Researcher: How does a minibinder hold a site that combines backbone hydrogen-bonding groups, aromatic rings and polar loops? The target is a putative glutamine amidotransferase domain-containing protein from the Bacteroidota/Chlorobiota group.

Target: MRCLPHDDLIESTNGYPVRCPMPDHPAVRGIDWSTIPPLLGFNECRVRDGCDVLVEIQDRETWHPLLAARPWGNGRVTCWMSGASPHWGINFIKWSLYQRFWHQLFSS

Starting binder: MPRYEVVAFVNDEGDLVVELRDRGEVVNRLLFSARGPQVVIEQGPDPEVTPRFPLPVFDEMHRYFLTHGSSASDPRFREHLDRAARRFLDQ

Modelled complex:
Amino acid sequence: MRCLPHDDLIESTNGYPVRCPMPDHPAVRGIDWSTIPPLLGFNECRVRDGCDVLVEIQDRETWHPLLAARPWGNGRVTCWMSGASPHWGINFIKWSLYQRFWHQLFSS
Amino acid sequence: MPRYEVVAFVNDEGDLVVELRDRGEVVNRLLFSARGPQVVIEQGPDPEVTPRFPLPVFDEMHRYFLTHGSSASDPRFREHLDRAARRFLDQ
């Protein structure tokens, strides 16, 4: 089902660290997440058992899911926990890898 | 009746939803949440559909956002995404 456990919002003017704990996963392989521009907010959530947490975002000392995926029947459900649009994603939409990220995600 | 249908709508929660339906069954679904800016992507297993349906939608979304600061409820945004998604039907 979904990876959307909470309505909590975490916001900042300076962005948050991002890391990729599963760098060999086909959906994210070869993407340099150190180049991601600052994301200005994200929804705090917990993922169910059976979800792959592909990318994480850090608030203070805690790493939270940013991109998570799970099986959906014989297919897949994927959740991106931040903005893909100009509010929280005002810098993200200008990332040089933005289009590659989505293309790779959908094709993997 | 056509096998595939593309349906773009705003649901009761205000989310923008774009679906590909195969004889009435939703086989791909993109949800742009209104309450948090999460994006939920449901992709079925068919390799002829799964990568090809969402790509034009996200390419149009990206181009639109670079030009406009819009929300999921903007009627012009919905029209752009519906048109992009329908390109799947032309292939």
């Amino acid at each position: 089902m979904r990876c959307l456990p909470h309505d909590d919002l975490i916001e900042s003017t300076n962005g948050y660290p991002v890391r990729c704990p599963m760098p060999d996963h086909p959906a994210v392989r070869g993407i340099d997440w150190s180049t991601i521009p600052p994301l200005l907010g994200f929804n705090e959530c917990r993922v169910r058992d059976g979800c792959d947490v592909l990318v994480e975002i850090q608030d203070r000392e805690t790493w939270h899911p940013l991109l998570a995926a799970r099986p959906w029947g014989n297919g897949r459900v994927t959740c991106w926990m931040s903005g893909a649009s100009p509010h929280w994603g005002i810098n993200f939409i200008k990332w040089s890898l933005y289009q590659r990220f989505w293309h790779q995600l959908f094709s993997s | 009746m056509p096998r595939y249908e593309v349906v773009a709508f705003v649901n009761d929660e205000g989310d923008l939803v774009v679906e590909l339906r195969d004889r009435g069954e939703v086989v791909n679904r993109l949800l742009f949440s209104a309450r948090g800016p999460q994006v939920v992507i449901e992709q079925g297993p068919d390799p002829e559909v799964t990568p090809r349906f969402p790509l034009p939608v996200f390419d149009e979304m990206h181009r639109y956002f670079l030009t406009h600061g819009s929300s999921a409820s903007d009627p012009r945004f919905r029209e752009h995404l519906d048109r992009a998604a329908r390109r799947f039907l032309d292939q």

Modeller: All structures and outcomes here are predictions, not measurements. Each candidate alters the working design, and its substitutions carry forward only if it scores above that design.

Researcher: Take I41Q/E42M/L66Y. Binder I41 pairs backbones with target T78 and touches W102 and F106. Binder E42 meets target W72 and V77, and binder L66 meets target I93.

Modeller: The predicted effect is negative. The pose shifts: binder V40 now pairs with target T78, and M42 with target R76. Losing the hydrophobic isoleucine may let the strand slip, though no substitution is isolated.

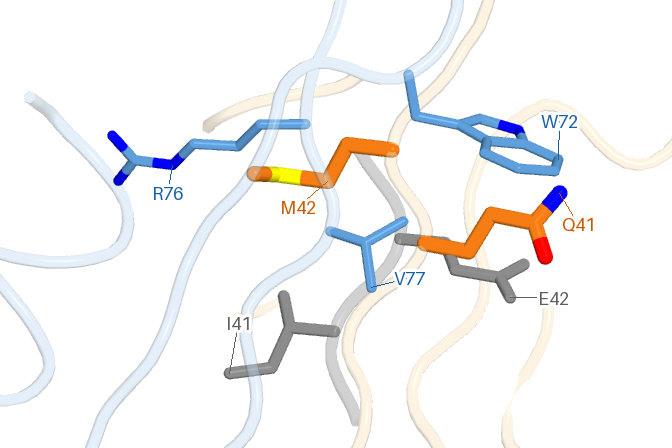
I41Q/E42M near target W72, R76 and V77, old binder overlaid on the new pose, with old side chains gray, new ones orange and target residues blue. The close-ups each come from a single predicted structure, whose polar contacts are dashed; the text follows the consensus of the predictions, so the two can differ.

Researcher: And L55M/H62F? In the binder's helix, L55 touches target H103 and F106, while H62 hydrogen-bonds to target I93's backbone.

Modeller: The calculation disfavors it. Methionine keeps both partners; phenylalanine meets target A84, Y98 and W102 but loses the hydrogen bond, a plausible cost.

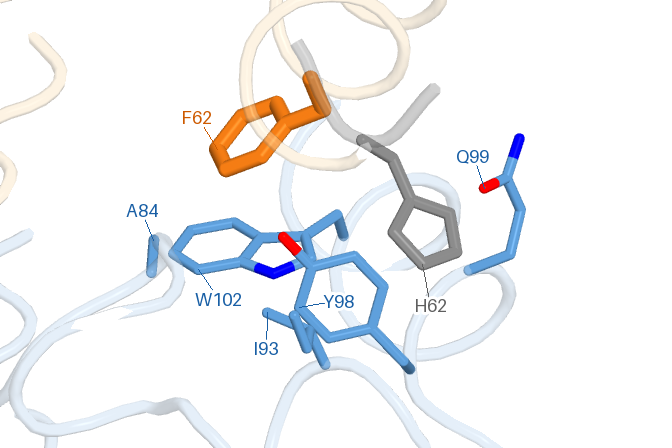
H62F near target I93, Y98 and W102.

Researcher: What about P54A/D59G/L66K? The proline touches target F106, the aspartate hydrogen-bonds to Q99 and H103, and the leucine touches I93.

Modeller: It scores about level. Alanine retains target F106, while glycine and lysine find no lasting partner, suggesting the lost contacts are dispensable or offset.

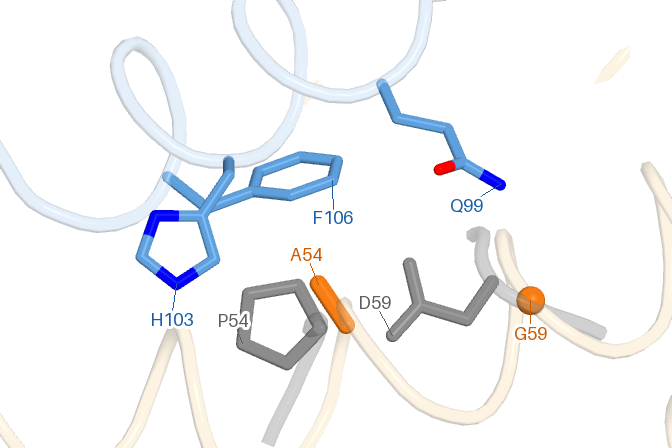
D59G/P54A near target Q99, H103 and F106.

Researcher: T50S/P54A? Binder T50 grazes target F106, which the proline rests against.

Modeller: This is favored and becomes the working design. Contacts are essentially unchanged and don't explain the gain.

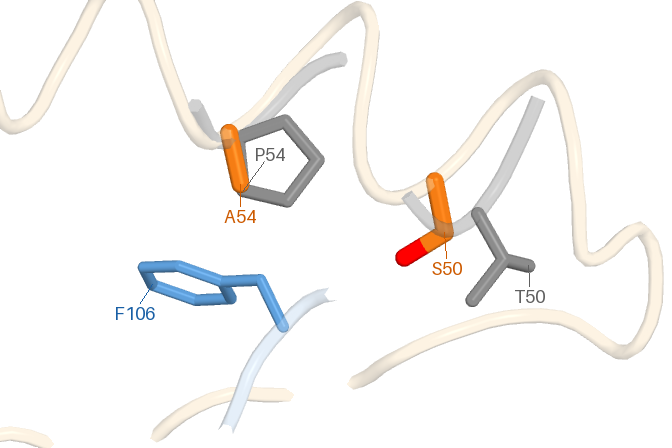
T50S/P54A beside target F106.

Researcher: How does F58A/L66E fare? The phenylalanine lies against target W102 and F106, the leuine against I93.

Modeller: There is little predicted change. Alanine keeps only target F106, and glutamate has no steady partner. Binder M61 reaches target W102, perhaps compensating.

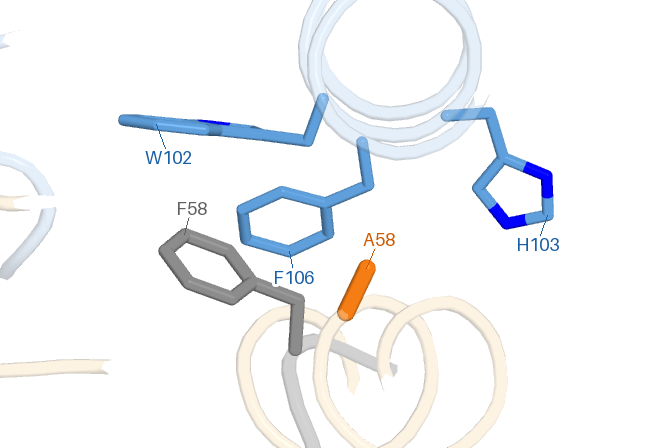
F58A near target W102 and F106.

Researcher: Consider Q38P/D59G. The glutamine brushes target N43, W80 and S82; the aspartate hydrogen-bonds to H103.

Modeller: It scores below the working design. Proline meets target M81, and glycine loses the bond. Since D59G appears in a neutral candidate too, proline's rigidity may be responsible, although P54A could mask a cost there.

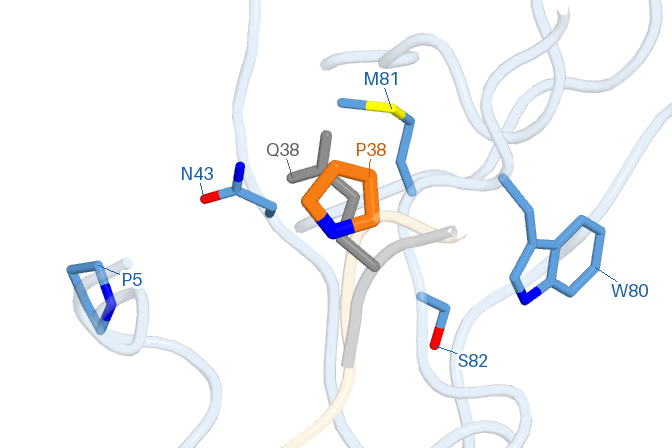
Q38P near target N43, M81 and S82.

Researcher: E42I/P45S/H62L? The glutamate touches target W72 and V77, the proline N74, and the histidine I93 and Y98.

Modeller: By the model, this is far less likely to bind. Binder I42 takes over position 41's partners, target T78, W102 and F106, suggesting a slipped strand. Binder Q43 loses hydrogen bonds, and leucine cannot supply histidine's. Any of these could contribute.

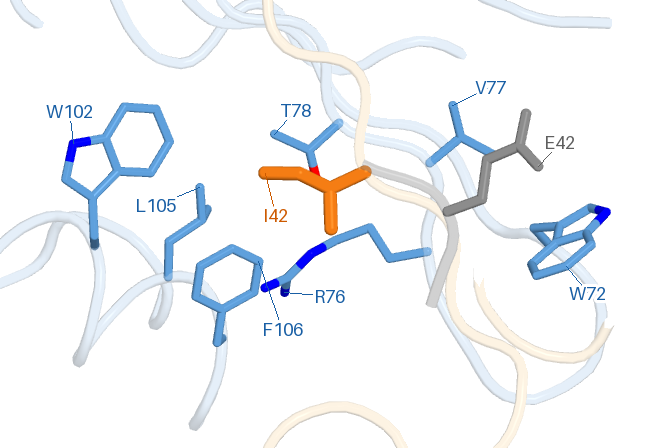
E42I near target T78, W102 and F106.

Researcher: What of Q38E/I41V? The glutamine skims target N43, W80 and S82; the isoleucine's side chain meets W102 and F106.

Modeller: The predicted effect is neutral. Glutamate hydrogen-bonds to target N43 and touches C79 and M81, while the shorter valine loses W102. Gain and loss may cancel.

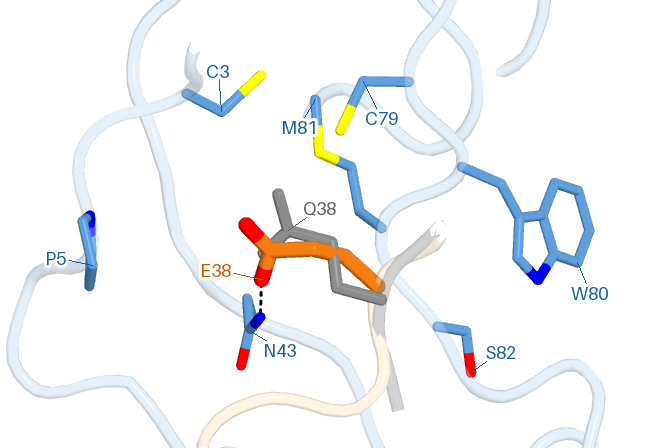
Q38E near target N43, C79 and M81.

Researcher: P37V/P45L changes two loop prolines. The first grazes target N43 and M81, and the second rests on N74.

Modeller: It is disfavored. Valine gains a backbone bond to target S82 and leucine keeps N74, but binder V39 loses its packing against target W80. The prolines may help shape the strand's ends.

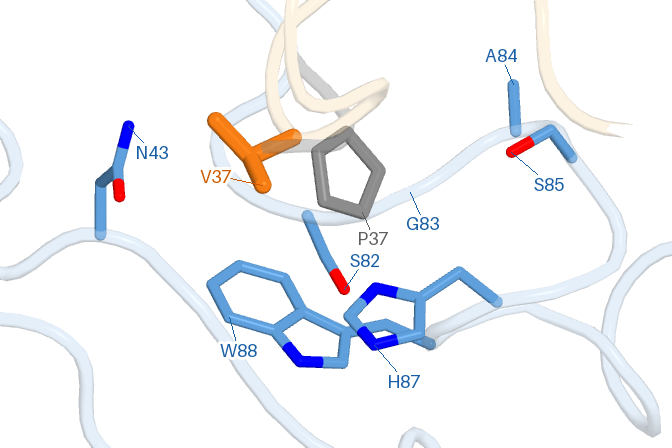
P37V near target N43 and S82.

Researcher: And P37D/L55R? That proline only brushes target N43 and M81, while the leucine contacts H103 and F106.

Modeller: The predicted effect is positive, so both carry forward. Aspartate touches target G83 and hydrogen-bonds to S85; arginine bonds to target S107 and H103's backbone. Both plausibly help by satisfying polar groups that the old side chains cannot.

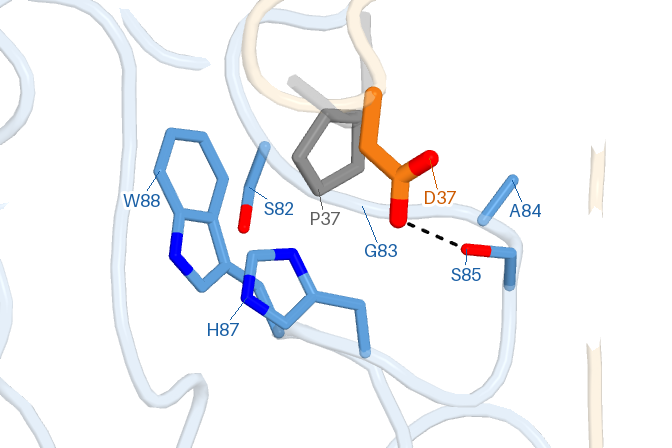
P37D near target G83 and S85.

Researcher: D15L/V40M/Q43F? The aspartate has no steady partner, the valine touches target C79, and the glutamine hydrogen-bonds to target R76 and F106's backbone.

Modeller: This scores below the working design. Methionine moves to target M1 and V77, and leucine remains unengaged. Phenylalanine preserves backbone pairing but trades glutamine's side-chain bonds for packing, probably a poor exchange.

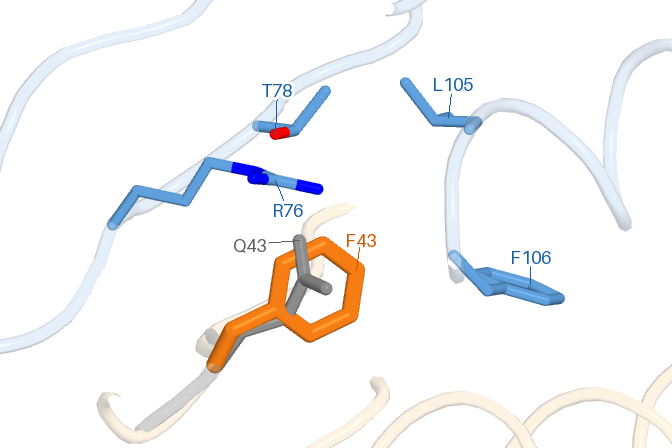
Q43F near target R76 and F106.

Researcher: What about D37E/E42F/L66E? The aspartate contacts target G83 and S85, the glutamate V77, and the leucine I93.

Modeller: The calculation favors it, and all three join the working design. Binder E37 keeps its partners and adds hydrogen bonds to target H87 and W88's backbone. Binder F42 covers target W72 and V77, while binder E66 disengages. Longer reach and aromatic packing could both contribute.

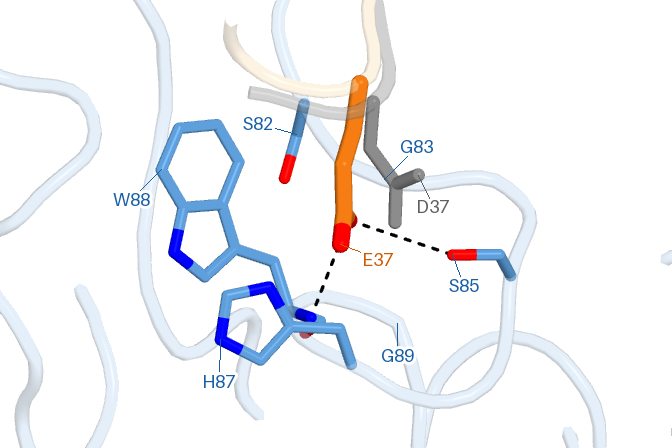
D37E near target S85, H87 and W88.

Researcher: R35I/F42V? The arginine grazes target N43; the phenylalanine lies on W72 and V77.

Modeller: The predicted effect is negative. Isoleucine skims target L9 and N43. Valine keeps both partners but presumably covers them less fully than a ring, though losing arginine could also matter.

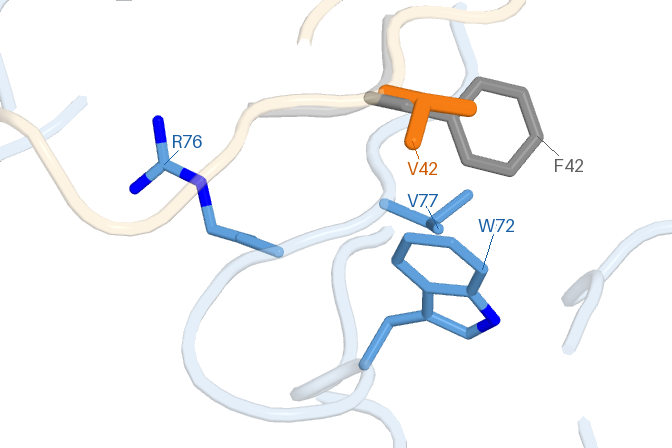
F42V near target W72 and V77.

Researcher: Take I41V/R55L. The isoleucine touches target W102 and F106, and the arginine bonds to H103 and S107.

Modeller: The model finds it less likely to bind. Valine again loses target W102; leucine regains F106 but forfeits the hydrogen bonds. With I41V tolerated alongside Q38E, arginine's removal is a reasonable suspect, but both may cost something.

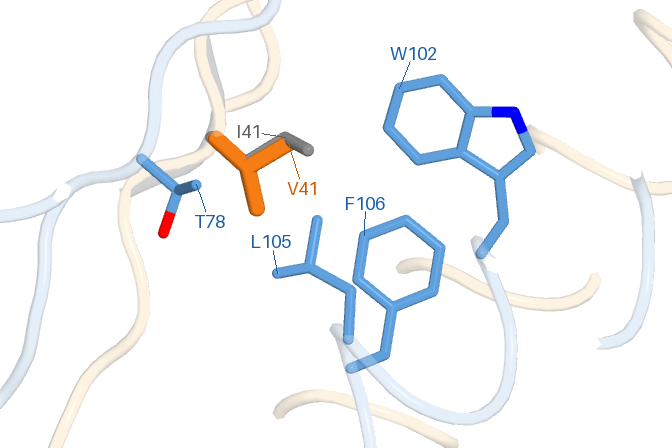
I41V near target T78, W102 and F106.

Researcher: E37G/G44R? The glutamate bonds to target S85, H87 and W88; the glycine brushes W72 and G75.

Modeller: It is disfavored. Both new residues make only glancing contact, so the lost hydrogen-bond network is the likely cause.

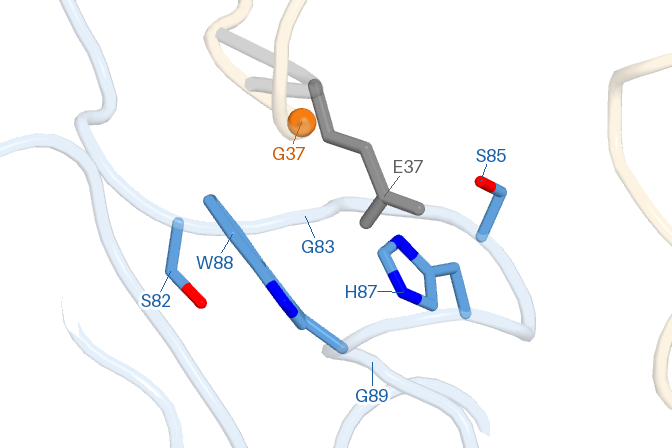
E37G near target S85, H87 and W88.

Researcher: And E37V/F58M? The glutamate holds that same target loop, and the phenylalanine touches target W102 and F106.

Modeller: It scores below the working design. Methionine keeps both aromatic partners, but valine only rests against target W88, again pointing to the missing hydrogen bonds.

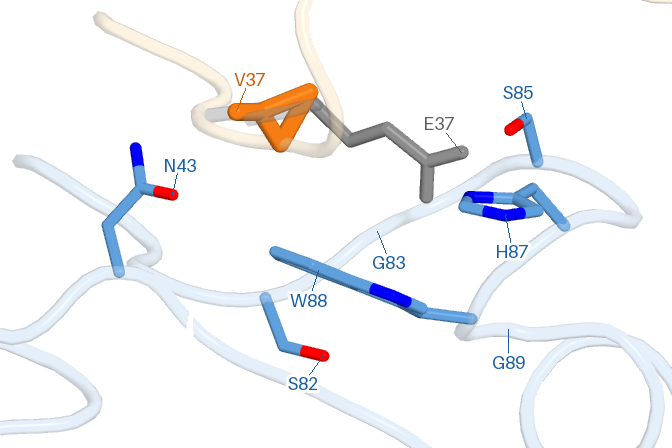
E37V near target S85, H87 and W88.

Researcher: Which design comes out best overall?

Modeller: The one carrying P37E/E42F/T50S/P54A/L55R/L66E. It scores far above the start, with a confidently predicted interface.

Final binder: MPRYEVVAFVNDEGDLVVELRDRGEVVNRLLFSARGEQVVIFQGPDPEVSPRFARPVFDEMHRYFETHGSSASDPRFREHLDRAARRFLDQ

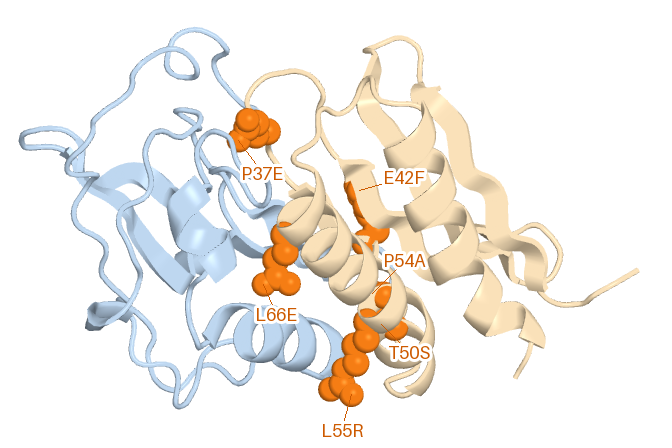
The final complex, target pale blue and binder pale orange, with side chains that differ from the start as orange spheres.

Researcher: What does this target want from a binder?

Modeller: The predictions favor a strand whose positions 39, 41 and 43 pair with the backbones of target W80, T78 and R76. Along it, they prefer isoleucine at 41 against target W102 and F106, an aromatic ring at 42 over target W72 and V77, and hydrogen-bonding glutamine at 43.

Around that core, they favor polar side chains with enough reach: glutamate at binder 37 for target S85, H87 and W88, arginine at 55 for target H103 and S107, and histidine at 62 for target I93's backbone. Binder position 66 appears tolerant, and alanine suffices at 54.

The predictions argue against shifting the strand's register or replacing those hydrogen-bonding side chains with nonpolar ones. Because the substitutions come in groups, each individual preference remains an inference.